Nanobody design against a nuclear transport factor 2 family protein

A glutamate sits on one strand of this site, a charged side chain among leucines, phenylalanines and a methionine. It belongs to a nuclear transport factor 2 family protein from Emcibacter, the target of a 120-residue nanobody. Every structure and outcome here was a computational prediction, and none came from an assay.

Target sequence, possibly one domain of the protein: MTIMTDKNLTETLVALEHRLLEAGATACAATFAELLHDDFVEIGKSGRRFVKSDFPEALSGPAPAVSLSDPELRPVTDTLALLLYTTTVTGRDGHIASQARRSSLWQLTDGRWQMIFHQGTPAGIT

Starting nanobody: QVQLQESGGGLVQPGGSLRLSCTASESISSFDFMGWYRQISGKERELVARINTGDSRTDYSDSVKGRFTITRDNTKNTVYLQMNSLKRGDTAVYYCNAAQFEPFRWINIWGQGTQVTVSS

A model of the two together, with the target as the first chain:
């Protein structure tokens, strides 16, 4: 088994984060069921706590595009990785409406990466 | 659970003014957007005005630019829509919306709506 480089693992986990972003925009339950660990917990930027069964939420209004930038991988063990990044919400005029700094903890179990924890923190707009 | 309460709707003649208010049961700084949508009878709900809670930048539909102004008061957890130079085509139910991205989805909260009727 080839040890995954930090660059390769970063690209892999970023792709999984993008799949989750897309699944949220379309309320795709199958992707959340696949990519969230059964013990998943999120602490939102509002301070609210969420668990796997809270996903997806039914679409109930506008869903502006959200982008991911500045990913930074922090390997913890061969089976546990912390991914840090920024999400940006853009308004209709193209200006940044909001940003949040994010941390995701990913666990490799039986050849599958699943998110076990996520936390978001509001970021200032520059 | 966050709740939104609209007020200020009513009957007004063309050319008149109204001010809508929307008060949130929690701090409005926790949302990414707050704004006003309207539903003209027989049509889908459409954006009227929206404010970014982070930097207070505003966005208006073309049909209301120059006539409507959205503002906010964080100390009262309230957003306002000042509607001037009202036209018969502005007759609609006006809904307050608050929206927040909590990964990996948008959470949208709607008020119950307030009727604005413009007629002579």
């Amino acid at each position: 088994m080839t040890i995954m480089t930090d660059k390769n693992l970063t690209e892999t986990l970023v792709a999984l984060e993008h799949r989750l972003l897309e699944a949220g925009a379309t309320a795709c339950a199958a992707t959340f069921a696949e990519l969230l660990h059964d013990d998943f917990v999120e602490i939102g930027k509002s301070g609210r706590r969420f668990v796997k069964s809270d996903f997806p939420e039914a679409l109930s209004g506008p869903a502006p595009a959200v982008s991911l930038s500045d990913p930074e991988l922090r390997p913890v063990t061969d089976t546990l990785a912390l991914l840090l990044y920024t999400t940006t919400v853009t308004g209709r005029d193209g200006h940044i409406a909001s940003q949040a700094r994010r941390s995701s903890l990913w666990q490799l179990t039986d050849g599958r990466w699943q998110m076990i924890f996520h936390q978001g923190t509001p970021a200032g707009i520059t | 659970q966050v709740q939104l309460q609209e007020s200020g709707g009513g009957l007004v003649q063309p050319g008149g003014s109204l001010r809508l208010s929307c008060t949130a049961s929690e701090s409005i700084s926790s949302f990414d957007f707050m704004g006003w949508y309207r539903q003209i009878s027989g049509k889908e709900r459409e954006l009227v005005a929206r404010i970014n809670t982070g930097d207070s930048r505003t966005d208006y539909s073309d049909s209301v630019k120059g006539r409507f102004t959205i503002t906010r008061d964080n100390t009262k957890n309230t957003v306002y829509l000042q509607m001037n130079s009202l036209k018969r085509g502005d007759t609609a139910v006006y809904y307050c919306n608050a929206a927040q991205f909590e990964p990996f989805r948008w959470i949208n909260i709607w008020g119950q709506g307030t009727q604005v009727t413009v007629s002579s």

Numbering runs sequentially along each chain and follows no antibody scheme. In the starting model, the binder's CDR3 lay across the target's helices and strands, around that glutamate, Glu42. CDR1 reached target Lys45, Val89 and Ser98, while CDR2 met the loop bearing target Arg92 and His95. Each round mutated the incumbent, the best binder so far, and was judged against it.

In round 1, Asp32Ser/Asp59Glu in the binder weakened predicted binding. Asp32 in CDR1 had formed a salt bridge with target Lys45 and a hydrogen bond with Ser98, and the uncharged serine only grazed them. In CDR2, Glu59 still touched target Arg92 but lacked the aspartate's salt bridge and came near the like-charged Asp93. Either lost charge pair could have been responsible. The starting design remained the incumbent.

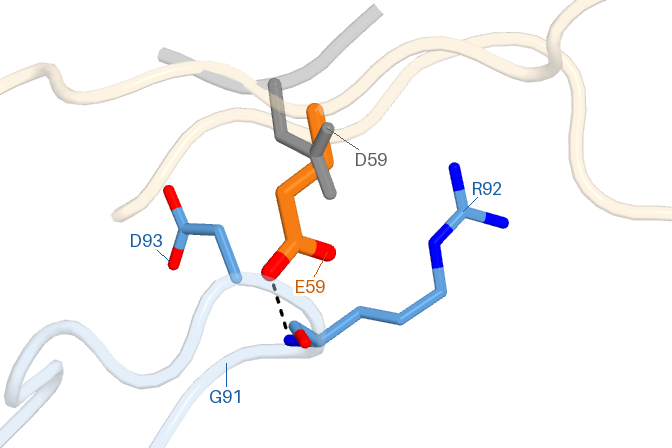
Asp59Glu beside target Gly91, Arg92 and Asp93, with the old side chain gray, the new one orange and the target's residues blue. Only one of the repeated predictions is pictured each time, with dashes for its possible hydrogen bonds; some don't hold up in repeat predictions, and the text doesn't count them.

Given Phe33Arg/Arg50Tyr in round 2, modelled binding dropped. The CDR1 ring of Phe33 had rested on target Val89 and Ala97, whereas arginine merely brushed Pro64, and a charged group was probably a poor match for that nonpolar surface. CDR2 position 50 hardly reached target Arg92 with either side chain. Neither mutation was kept.

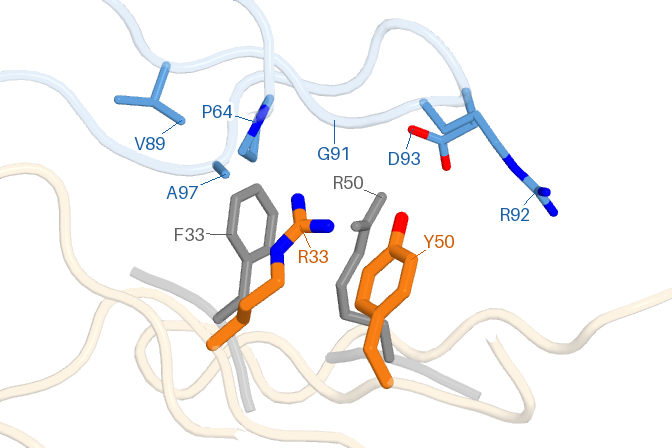
Phe33Arg/Arg50Tyr with target Pro64, Val89, Arg92 and Ala97.

Round 3 tried Phe101Met/Phe104Ile in CDR3, and the computed call was far worse. Phe104 had nestled among target Leu20, Leu21, Phe32 and Met115, of which isoleucine reached only Leu20. Met101 held target Val66 and added a backbone hydrogen bond to Arg102, but let go of Leu21. Both replacements were hydrophobic, which suggested that the size and shape of at least one ring mattered. The pair was discarded.

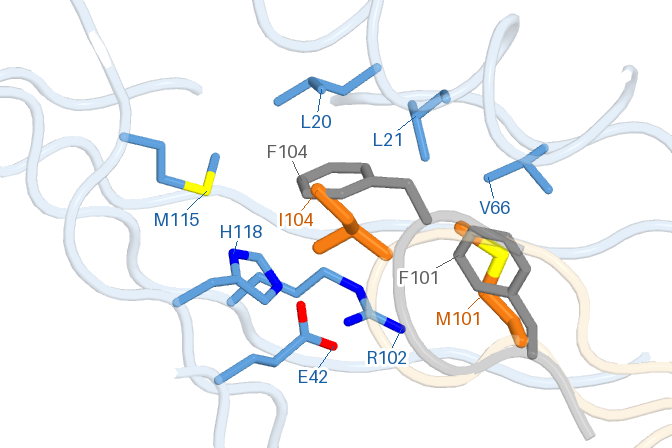
Phe101Met/Phe104Ile among target Leu20, Leu21, Val66, Arg102 and Met115.

Calculations for round 4 indicated that Glu102Leu/Ile107Val, also in CDR3, disfavored complex formation. Leucine removed a like-charge encounter with target Glu42 and kept contact with Phe50, but gave up hydrogen bonds to the backbone of Lys45 and to Ser46. The shorter Val107 left target Phe50 for Glu57. The binder's glutamate may have been worth more in hydrogen bonds than it cost in repulsion, though the valine shared the suspicion. The incumbent stood.

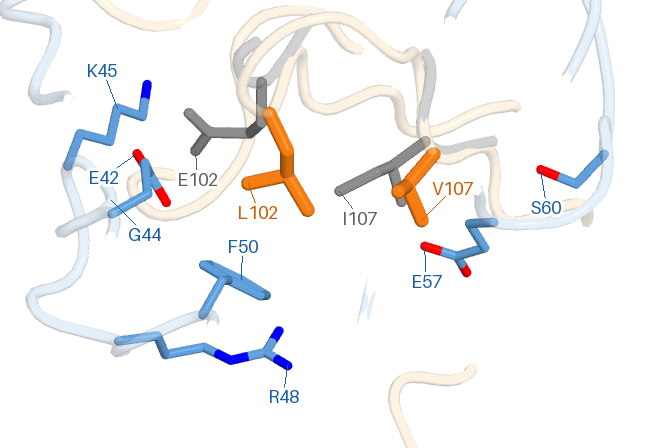
Glu102Leu/Ile107Val near target Glu42, Lys45, Phe50 and Glu57.

The predicted consequence of Gly54Leu/Pro103Ala in round 5 was strengthened binding. Gly54 in CDR2 had made no steady contact, and leucine supplied a nonpolar partner for target Ile125. In CDR3, Pro103 had leaned on target Arg102 and His118, while alanine lay against Glu42 and hydrogen-bonded to it through the backbone. Proline has no amide hydrogen to donate, so this was a plausible gain, although the two mutations were never separated. This design became the incumbent.

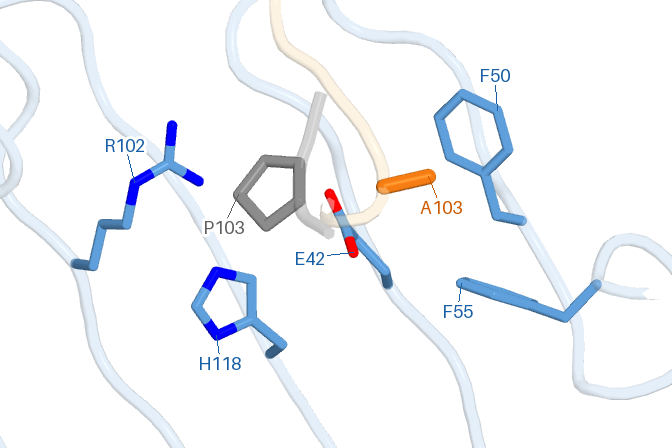
Pro103Ala with target Glu42, Arg102 and His118.

The Leu54Arg/Asn108Glu mutant of round 6 looked like a step backward in the model. Arg54 traded the nonpolar contact with target Ile125 for a hydrogen bond to the backbone of Ala123. In CDR3, Glu108 moved from target Gly61 to Leu59 and Ser60, hydrogen-bonding to the latter, while framework Tyr37 of the binder came off target Pro62. The new hydrogen bonds apparently did not repay the lost packing, and both mutations were dropped.

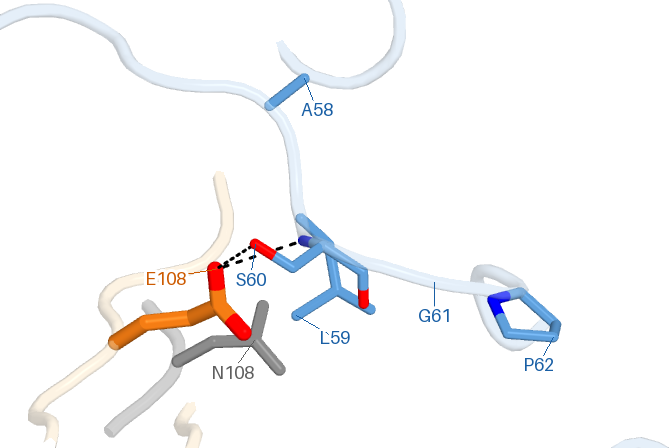
Asn108Glu along target Leu59, Ser60, Gly61 and Pro62.

In round 7, Phe33Ala alone greatly weakened predicted binding. The incumbent's ring had spanned target Pro64, Val89 and Ala97, and alanine held no lasting contact at all. With no second mutation involved, the cost could be assigned to this position, most likely because a methyl group left the nonpolar patch uncovered. Phe33 stayed.

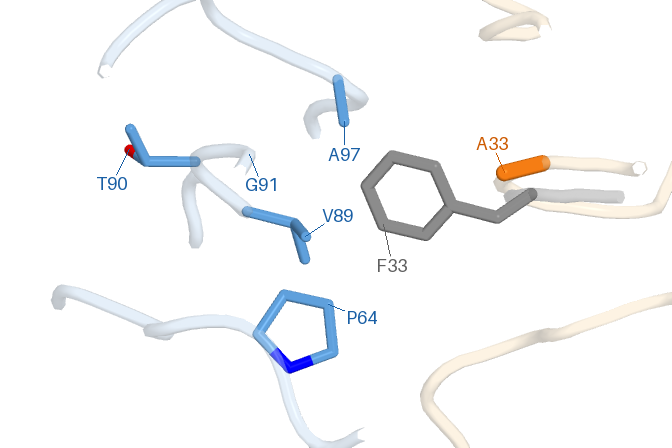
Phe33Ala facing target Pro64, Val89 and Ala97.

With Ile107Leu/Asn108Gln in round 8, expected binding fell. Leu107 met target Phe50 just as isoleucine had. The longer Gln108 left target Gly61 for Leu59 and the backbone of Ala58. Binder Tyr37 again lost target Pro62, and binder Trp106 lost both Ala63 and its hydrogen bond to the Pro64 backbone. Since glutamine is neutral, the resemblance to round 6 pointed to length at 108 more than charge. The incumbent was unchanged.

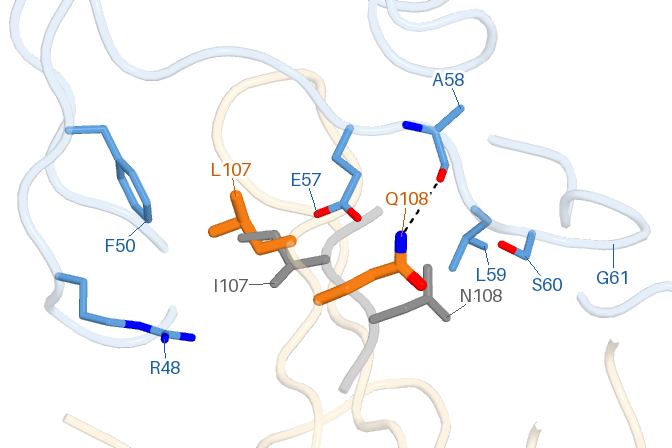
Ile107Leu/Asn108Gln near target Phe50, Ala58, Leu59 and Gly61.

For Phe33Val/Phe101Leu in round 9, the predicted verdict was much worse. Valine only skimmed target Ala97, abandoning Pro64 and Val89. Leu101 kept target Val66 and exchanged Leu21 for Val89. Because shrinking position 33 had already been very costly alone, valine could have explained the result, leaving the effect of Leu101 uncertain. Neither was carried forward.

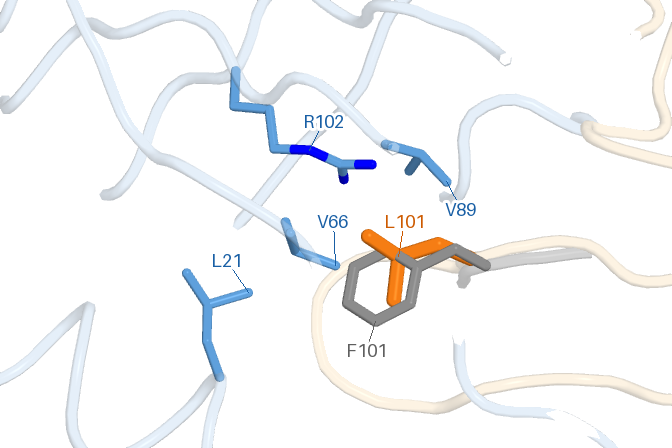
Phe101Leu beside target Leu21, Val66 and Val89.

Round 10's calculations indicated that Arg57His in CDR2 favored complex formation. Arginine had lain against target His95 and hydrogen-bonded to it. Histidine still lay against His95 but directed its hydrogen bond to target Asp93, while binder Asp55 took up a bond to His95. The compact ring seemed to let two binder residues share this polar loop. This single mutation gave the new incumbent.

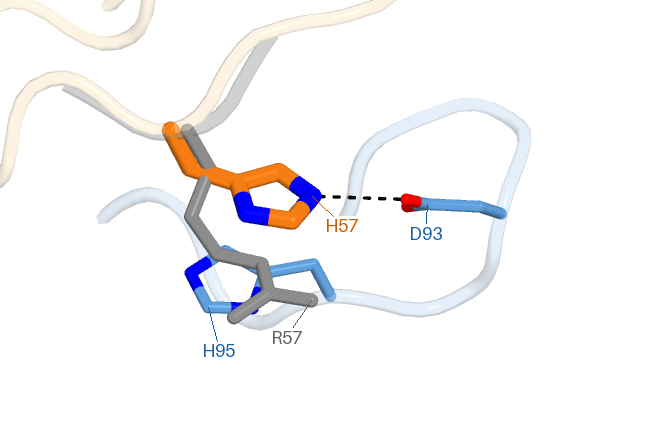
Arg57His with target Asp93 and His95.

Asp32Glu/Thr53Ile in round 11 resulted in stronger computed binding. Glutamate preserved the salt bridge with target Lys45 and the hydrogen bond with Ser98, and its longer chain also settled against Val89 and Ser98. Binder Ser30 gained a backbone hydrogen bond to target Lys45. CDR2 position 53 had no steady contact before or after, so any contribution from isoleucine was presumably indirect. Both mutations joined the incumbent.

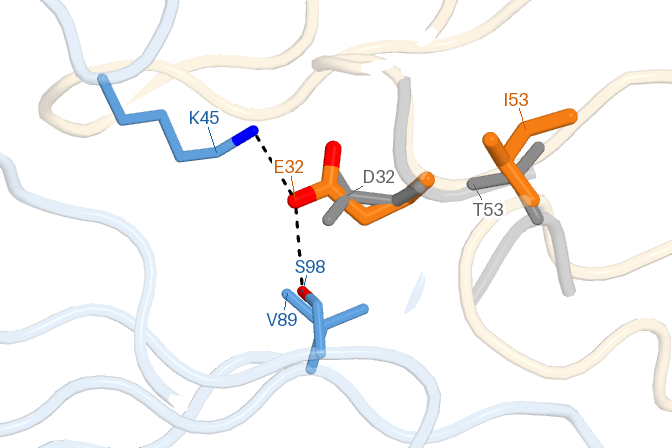
Asp32Glu/Thr53Ile with target Lys45, Val89 and Ser98.

In round 12, the Ser30Thr/Asn52Leu mutant came out as a predicted setback. Thr30 in CDR1 reproduced serine's contacts with target Lys45 and Ser46, and Leu52 in CDR2 kept target Ala97 while adding His95. Those local contacts did not explain the decline. Elsewhere, binder Tyr60 and Phe101 lost backbone hydrogen bonds to target Arg92 and Lys45, respectively, perhaps through a small shift in fit. The pair was set aside.

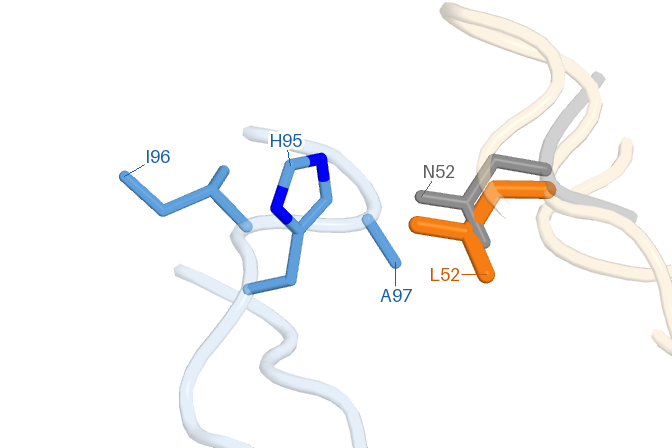
Asn52Leu beside target His95, Ile96 and Ala97.

Glu32Asp/Asn108Glu in round 13 sharply weakened modelled binding. The restored aspartate made the same contacts as glutamate, including target Val89, so extra reach was an incomplete explanation of round 11. Glu108 once more moved toward target Leu59, giving up Gly61 and a hydrogen bond to the Pro62 backbone. Binder Tyr37 lost target Pro62, and binder Leu47 and Tyr60 lost target Arg92. The recurring rearrangement implicated position 108 without isolating it, and the incumbent held.

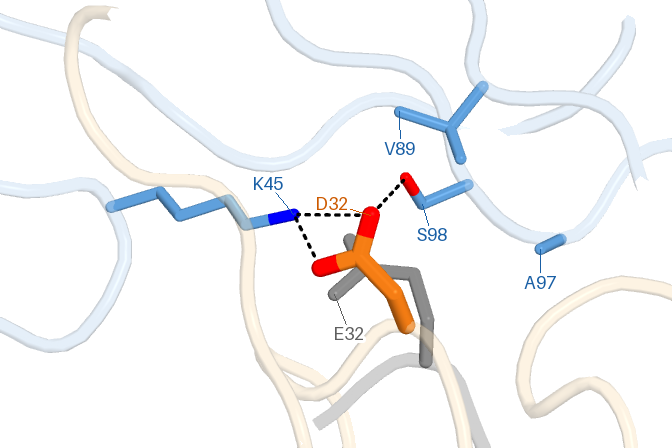
Glu32Asp with target Lys45, Val89 and Ser98.

Given Asp55His/Arg105Leu in round 14, predicted binding declined. Arg105 in CDR3 had formed a salt bridge with target Glu42 while lying along Phe50, Phe55 and Glu57. Leucine found target Phe32, Phe55 and Pro56 but could offer the glutamate no countercharge. His55 also swapped the hydrogen bond with target His95 for contact with Ile125, so two polar links disappeared together. Neither mutation was retained.

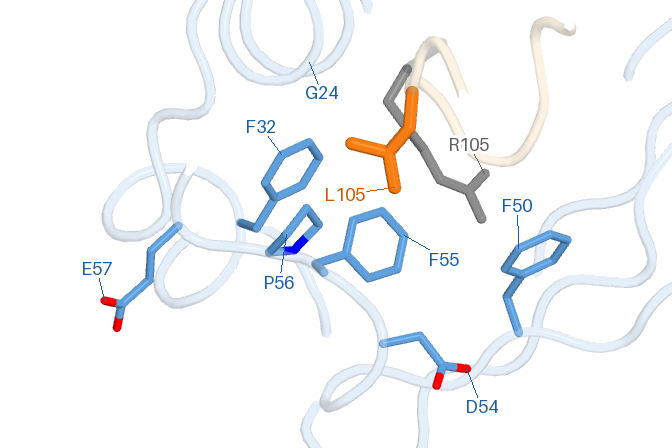
Arg105Leu among target Phe32, Phe50, Phe55, Pro56 and Glu57.

Round 15 introduced Asp59Asn/Arg105Val, and the model's call was worse. Asn59 hydrogen-bonded to target Asp93 in place of the salt bridge with Arg92. Val105 touched target Phe32 and Leu59 but, like leucine, left Glu42 without its salt bridge. Both positions seemed to benefit from their charge pairs, though neither was ever changed alone. The incumbent carried on.

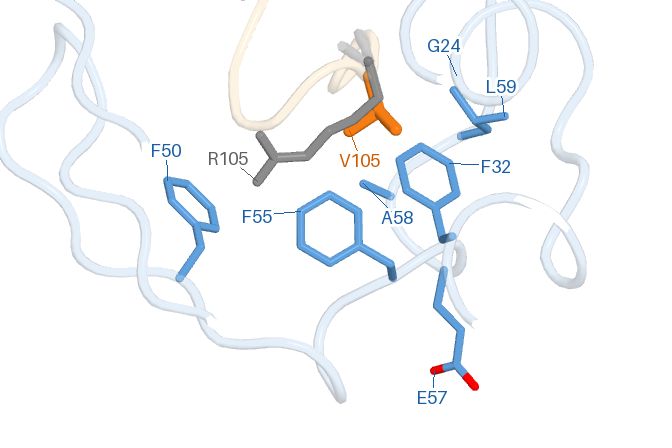
Arg105Val near target Phe32, Phe50, Phe55 and Leu59.

For round 16, calculations indicated that Phe33His/Phe104Gly strongly disfavored complex formation. Phe104 had been surrounded by target Glu17, Leu20, Leu21, Phe32, Met115 and His118, and Phe33 had covered target Pro64, Val89 and Ala97. The mutant could not be placed reliably on the target, so its contacts were unknown. Removing one ring and making the other smaller and polar probably undermined two nonpolar anchors at once. It was rejected.

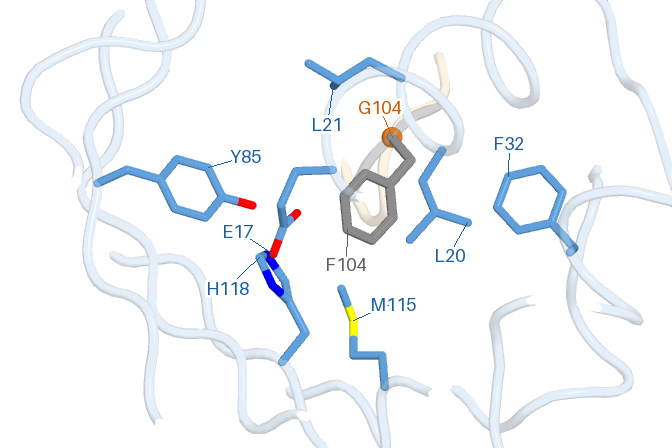
Phe104Gly with target Glu17, Leu20, Leu21, Phe32, Met115 and His118.

The computed consequence of Phe33Leu/Asp55Asn in round 17 was greatly weakened binding. Leucine touched target Leu59 and Pro64 but missed Val89 and Ala97. Asn55 lost the hydrogen bond to target His95, making only glancing contact there and at Asp93. Even a sizeable aliphatic side chain appeared unable to stand in for the ring, although Asn55 may have added to the loss. Both were discarded.

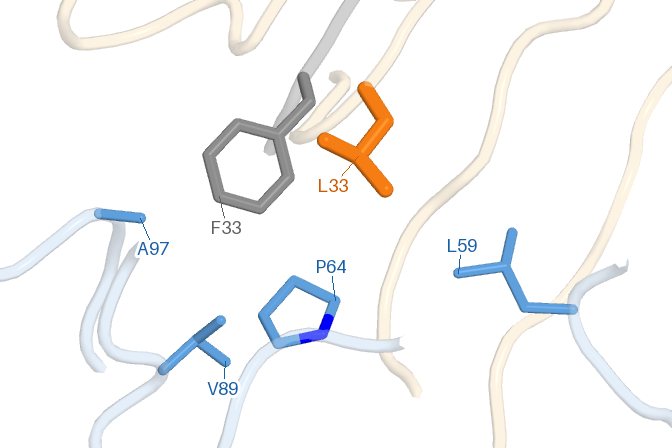
Phe33Leu with target Leu59, Pro64, Val89 and Ala97.

The best design overall was the round 11 incumbent, carrying Asp32Glu/Thr53Ile/Gly54Leu/Arg57His/Pro103Ala. It was predicted to bind far better than the starting nanobody, with a confidently modelled interface.

Final nanobody: QVQLQESGGGLVQPGGSLRLSCTASESISSFEFMGWYRQISGKERELVARINILDSHTDYSDSVKGRFTITRDNTKNTVYLQMNSLKRGDTAVYYCNAAQFEAFRWINIWGQGTQVTVSS

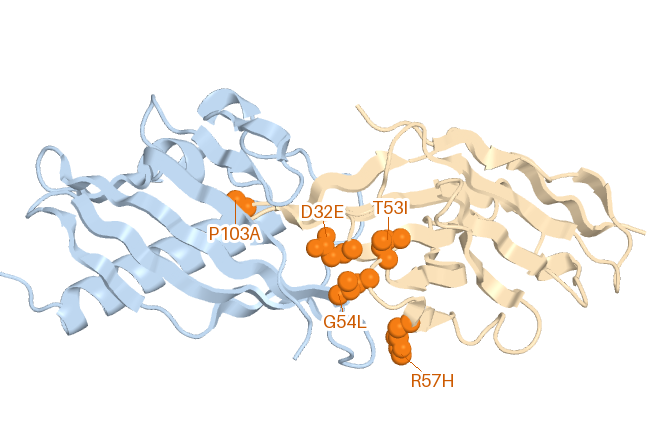
The whole final complex, with the target pale blue, the binder pale orange and the side chains that differ from the start as orange spheres.

The predictions favored aromatic anchors on this target's nonpolar surfaces. Binder Phe33 over target Pro64, Val89 and Ala97 had the firmest support, since every replacement design fared worse, including alanine alone. Binder Phe104 among target Leu20, Leu21, Phe32 and Met115, and binder Phe101 against target Val66, were supported only by paired mutations. Binder Trp106 contacted target Ala63, Pro64, Val66 and Val89 but was never varied.

Around those anchors, the favored designs matched charges: binder Glu32 with target Lys45, binder Asp59 with target Arg92, and binder Arg105 with target Glu42, which also took a backbone hydrogen bond from binder Ala103. They kept binder Glu102 bonded to target Lys45 and Ser46, set binder Leu54 against target Ile125, and offered binder Asp55 and His57 to target His95 and Asp93. Of the gains, only His57 was shown in isolation. The predictions argued against shrinking the aromatic anchors, neutralizing the salt bridges or lengthening binder Asn108, even where the replacement made new contacts of its own.